The surface this nanobody covers on the phage head-tail adapter protein from Rhodobacterales is made mostly of beta strands, with a few loop residues alongside. It mixes leucines, alanines and a tryptophan with threonines and several charged side chains.

Target sequence: MKIGNLRDLVTFQRRGATDDGYGNVTSGDWADIEIDDQPLTVWADMLERLGGEKLASGAQEASRAATIRVRRTDAVLDVTSSDRIAARGEYWNIRSIATVGRKGEVLEFLCEAGGPT

Starting nanobody: ELQLVESGGGLVQAGGSLTVSCAASGRTFSTRVLGWSRQAPGKERELVAGILVNGLTAYADSVKGRFTISRDNAKNTLYLQMNSLKPEDTAMYYCAASIGESKGSSGSMADAYWGQGTQVTVSG

The predicted pose of the binder on its target:
Amino acid sequence: MKIGNLRDLVTFQRRGATDDGYGNVTSGDWADIEIDDQPLTVWADMLERLGGEKLASGAQEASRAATIRVRRTDAVLDVTSSDRIAARGEYWNIRSIATVGRKGEVLEFLCEAGGPT
Amino acid sequence: ELQLVESGGGLVQAGGSLTVSCAASGRTFSTRVLGWSRQAPGKERELVAGILVNGLTAYADSVKGRFTISRDNAKNTLYLQMNSLKPEDTAMYYCAASIGESKGSSGSMADAYWGQGTQVTVSG
């Protein structure tokens, strides 16, 4: 039996500016974004592309890009381009965020691989 | 190869609780992403819950706050605790395990092993 729509589990992370006075989170380190004290881990539809940005000048090494789509929820709407996504065993920097779908029911993250390989 | 057998389904009244479980036979249970999906008659199969190797969980909005996924790697068993059940939760519930090994706070289920399912029926 095939699973038509089960794809990827991804987790959103935020750098060390998540202080609310509790003294948790080390300054400058990445931590899971939490909603109602639970990590923001969601199912996603992910598509990877190699060399997604320009090589028009030929000066830049190929970077890996990915499109990560998730259902639009209030929790995911709080994510910004300074956050990152853990997906497929790597970390992906968010370059842009768009609301897509006919009813705006999907958030699409354009991402670039950013962690050490 | 991994085999998955669901159990614990049955008939329950609306507002009630039920735990379904999934026993795995085979190797590397502890390094797999696991999940539950369900399919009601005439409906598309939908993802219900997933759990990563590091224990992070995700839920469909329709069940968030009512269902809890957990895993016991020592017993090779996946669980779904379902509380506050509604008639629309009536479905065949399937467990799944990723074919490949995964680690950390993410994982892919593009291919997976699946069980044969266990029926949950909520009346009322």

Every structure here is a computer model, and every effect on binding is predicted from those models rather than measured. Residues are numbered sequentially along each chain, not by an antibody scheme.

At the start, the binder's CDR3 runs along a target strand, where S105, G107 and M109 use their backbones to hydrogen bond with target T11, L9 and R7. CDR2 and the framework add packing contacts. Each trial mutates the baseline, meaning the best design so far.

Trial 1 combines I to Y at position 51 with G to M at position 107. Applied to this binder, the pair is predicted to be detrimental to binding. In the baseline, I51 in CDR2 only grazes target L9, while G107 in CDR3 bonds to that residue backbone to backbone. The variant has no reliable bound structure, so its new contacts are unknown and either mutation could be responsible.

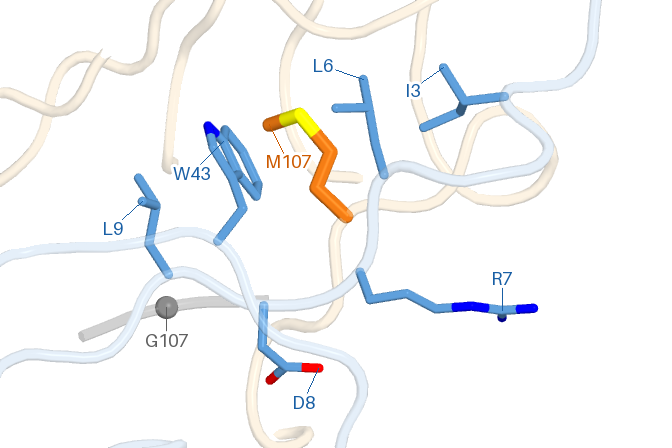
G to M at position 107 near target R7, D8 and L9, laid onto the baseline pose, with the old residue gray, the new one orange and the target's residues blue. Dashes in these pictures mark polar contacts in a single prediction; the description keeps to bonds found in a majority of the models.

Trial 2 makes G to L at position 50 and S to D at position 106. This variant is a weaker predicted binder than the baseline. G50 in CDR2 sits just within reach of target L9 and W43. S106 in CDR3 rests against target A86 and A87 and hydrogen bonds to the backbone of R88 and G89. Leucine may crowd the first site, or aspartate's charge may suit the second poorly, but the variant cannot be placed well enough to tell.

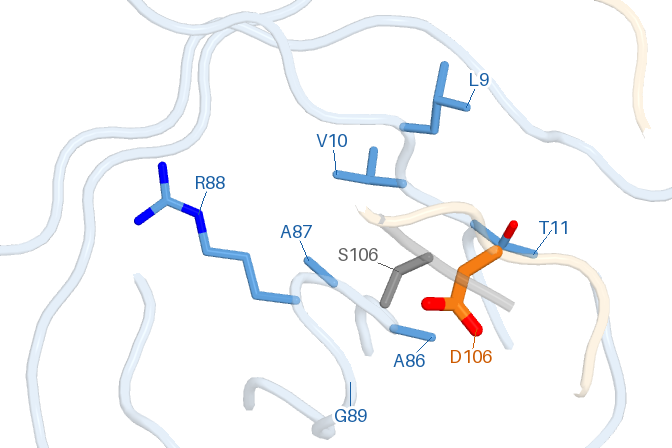
S to D at position 106, beside target L9 to T11 and A86 to G89.

Trial 3 pairs L to S at position 56 with G to Y at position 107. This form is expected to grip the target less tightly. L56 in CDR2 originally leans on target P39, and G107 pairs with target L9. No dependable arrangement emerges for the variant, and this trial cannot separate the two mutations.

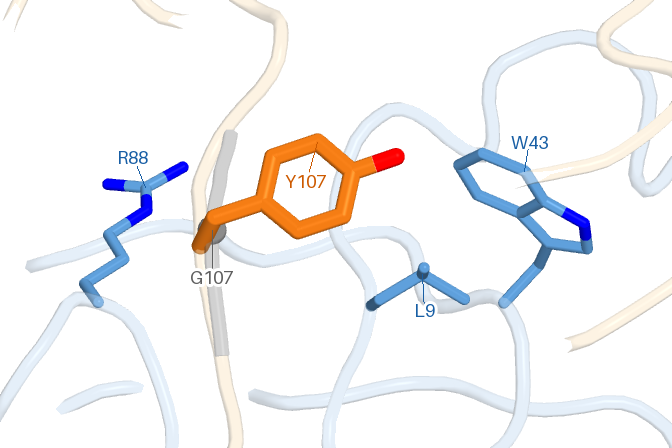
G to Y at position 107, with target L9, W43 and R88.

Trial 4 is G to N at position 50 alone. On this prediction, it would make binding weaker. The new contacts are uncertain, but even glycine brushes target L9 and W43. A reasonable inference is that a polar amide finds little room, and few partners, beside those hydrophobic side chains.

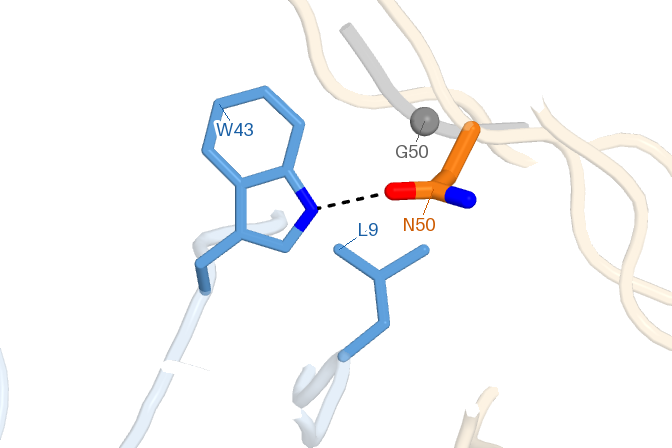
G to N at position 50, with target L9 and W43.

Trial 5 takes G to Y at position 107 by itself. The computed change in binding is a decrease, so the tyrosine is harmful without any help from position 56. The backbone pairing with target L9 gives way to an uncertain placement. Glycine, having no side chain, probably lets the two backbones approach in a way a bulky residue does not.

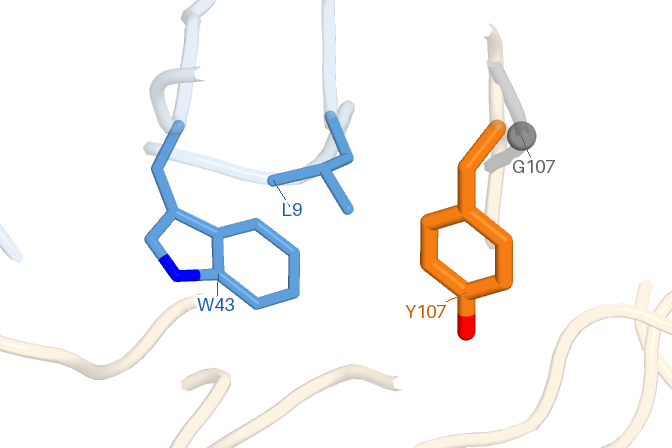
G to Y at position 107, next to target L9 and W43.

Trial 6 combines G to E at position 50 with G to T at position 107. Together they are predicted to hurt binding. Both glycines lie by target L9, and the variant finds no convincing fit. That is consistent with tight space at these sites, though neither mutation is isolated.

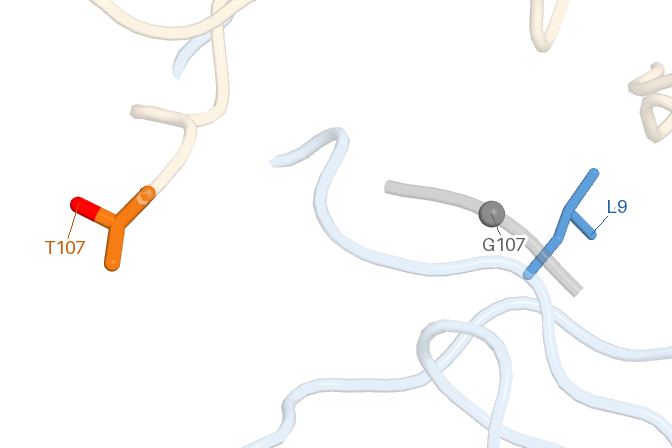
G to T at position 107 beside target L9, laid onto the baseline pose.

Trial 7 is S to I at position 106. The variant is modelled as a weaker binder, so the starting design remains the baseline. Isoleucine's contacts cannot be read with confidence, but it lacks the hydroxyl that serine offers to the backbone of target R88 and G89. Losing that small, well-placed polar group is a likely cost.

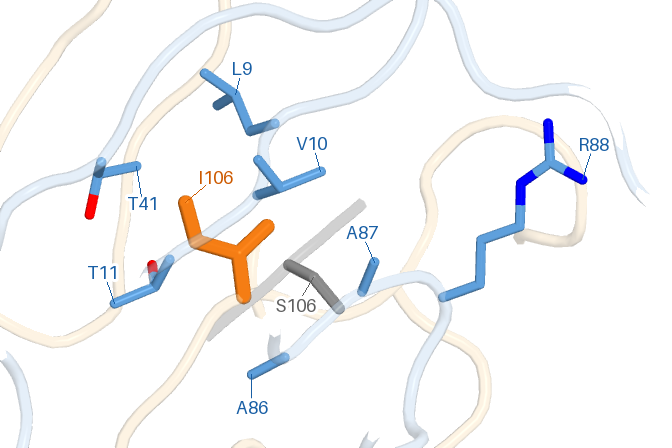
S to I at position 106, among target L9 to T11 and A86 to R88.

Trial 8 brings L to S at position 56 and S to G at position 105. This form is predicted to grip the target far more tightly, and both mutations enter the baseline. S56 keeps the contact with target P39 and adds T41, while G105 retains the backbone hydrogen bond to target T11. Elsewhere, binder L52 also gains target T41, and binder W114 loses target I3. Smaller residues may let CDR2 settle closer and CDR3 bend more easily, but the credit belongs to the pair.

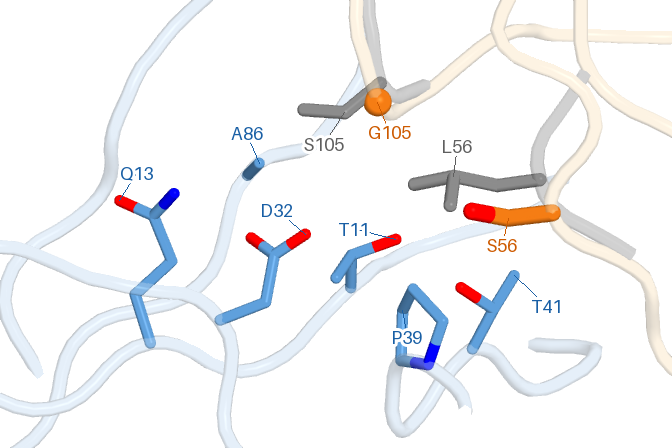
S to G at position 105 and L to S at position 56, with target residues including T11, P39 and T41.

Trial 9 is M to L at position 109, in CDR3. On this prediction, binding would be much stronger, and the leucine is carried forward. Both residues bond to the backbone of target R7 and lie against target W43, and the binder's framework L47 now reaches R7 too. Such similar contacts do not explain so large a gain. Perhaps leucine, being less flexible, gives up less freedom when it settles against the tryptophan.

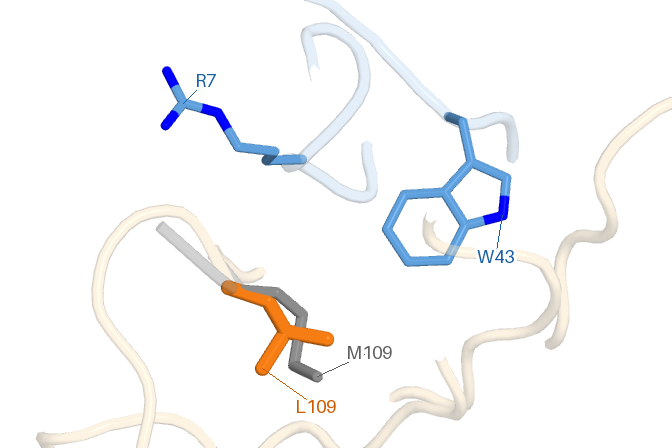
M to L at position 109, with target R7 and W43.

Trial 10 tries G to E at position 107. The predicted change is a large decrease in binding. Where glycine pairs with target L9, glutamate leaves no trustworthy model of the complex. Aromatic and acidic replacements have now each lost on their own, which suggests a need for glycine's small size or backbone freedom.

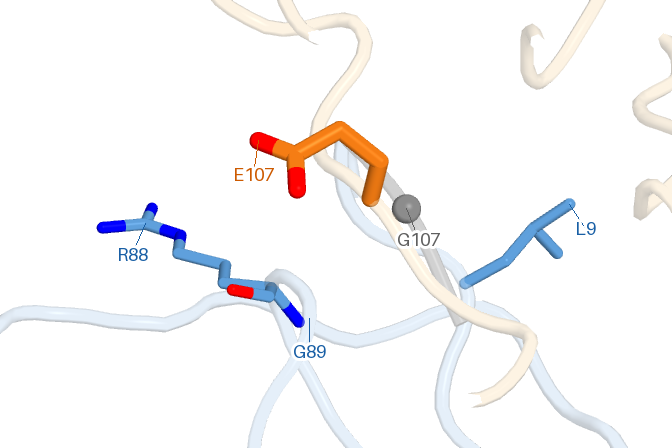
G to E at position 107, with target L9, R88 and G89.

Trial 11 is A to Q at position 110, in CDR3. Applied to the baseline, it is predicted to be roughly neutral for binding, and alanine stays. A110 sits against target R7, whereas glutamine only skims R7, D8 and R88. Trading a close contact for glancing ones appears to come out even.

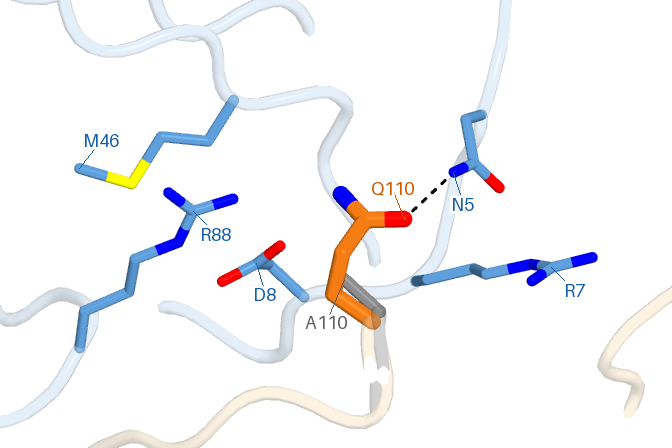
A to Q at position 110, near target R7, D8 and R88.

Trial 12 makes A to I at position 58, in CDR2. This variant is a much weaker predicted binder. A58 nestles against target T41, V42 and W43, and its backbone hydrogen bonds to W43. With isoleucine, no clear binding position emerges. The branched side chain is probably too large for a spot where the backbone comes so close.

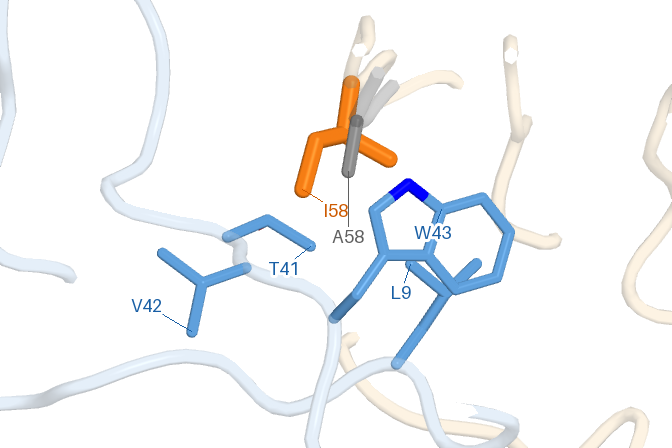
A to I at position 58, with target L9, T41, V42 and W43.

Trial 13 is L to Y at position 109. The tyrosine form is expected to hold the target far less tightly. Leucine's contacts with target R7 and W43 have no reliable counterpart in the variant. Since methionine and leucine both fit, the site seems to suit a medium aliphatic chain better than a broad ring with a polar tip.

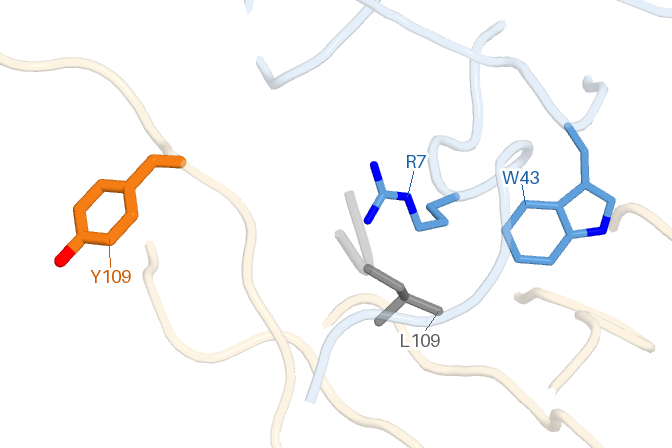
L to Y at position 109 by target R7 and W43, laid onto the baseline pose.

Trial 14 combines L to Y at position 52 with D to Q at position 111. On this prediction, binding would be far weaker. L52 in CDR2 touches target L9 and T41, but Y52 meets V42, W43 and R71 as the binder shifts. Binder E44 gains a salt bridge to target R7, while S56 loses target T41 and A58 loses both T41 and V42. Position 111 in CDR3 makes no lasting contact in either form, so the tyrosine is the likelier cause, although that is not tested separately.

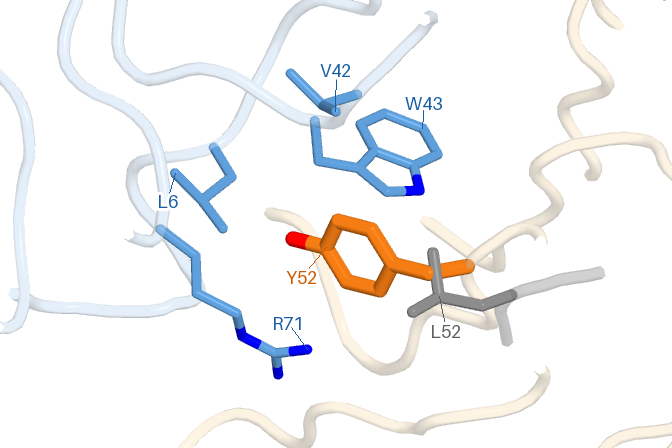
L to Y at position 52 with target L6, V42, W43 and R71, the old binder laid onto the new pose.

Trial 15 pairs T to A at position 57 with S to Y at position 106. Computed binding falls sharply. Position 57 in CDR2 only brushes target T41 either way. Y106 keeps target A86 and A87, adds T11, hydrogen bonds to Q13 and pairs its backbone with G89. However, serine's bond to target R88 is gone, as is the bond from binder G105 to target T11. The ring may pull CDR3 out of position, though the two mutations cannot be judged apart.

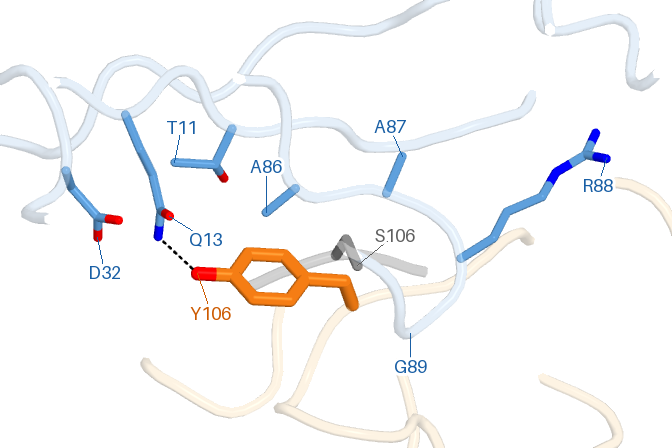
S to Y at position 106, with target T11, Q13 and A86 to G89.

The best design overall is the one from trial 9, carrying L to S at position 56, S to G at position 105 and M to L at position 109. It is predicted to bind far better than the start, with moderate confidence in the modelled interface.

Its sequence: ELQLVESGGGLVQAGGSLTVSCAASGRTFSTRVLGWSRQAPGKERELVAGILVNGSTAYADSVKGRFTISRDNAKNTLYLQMNSLKPEDTAMYYCAASIGESKGGSGSLADAYWGQGTQVTVSG

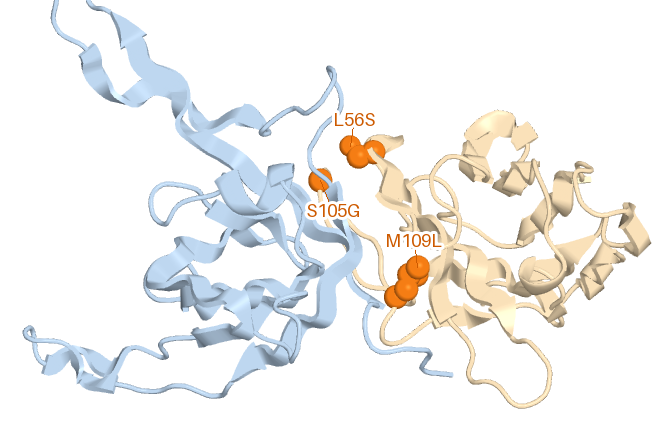
The whole final complex, with the target pale blue, the binder pale orange and the side chains that differ from the start as orange spheres.

The predictions favor a binder that lays its CDR3 backbone closely along target R7 to T11. That means glycine at binder position 107, serine at 106 to bond with the target's R88 and G89 backbone, and leucine at 109 against target W43. In CDR2 they favor a small alanine at 58, glycine at 50 and probably leucine at 52, while serine at 56 is favored together with glycine at 105 in CDR3. The final model also has binder S108 hydrogen bonding to target D8 and binder D61 in a salt bridge with target R71, though neither position is varied.

Position 110 tolerates glutamine with no predicted gain. What the predictions argue against is adding side chains at 50 or 107, replacing the serine at 106, adding bulk at 58, or putting tyrosine at 109 and possibly 52.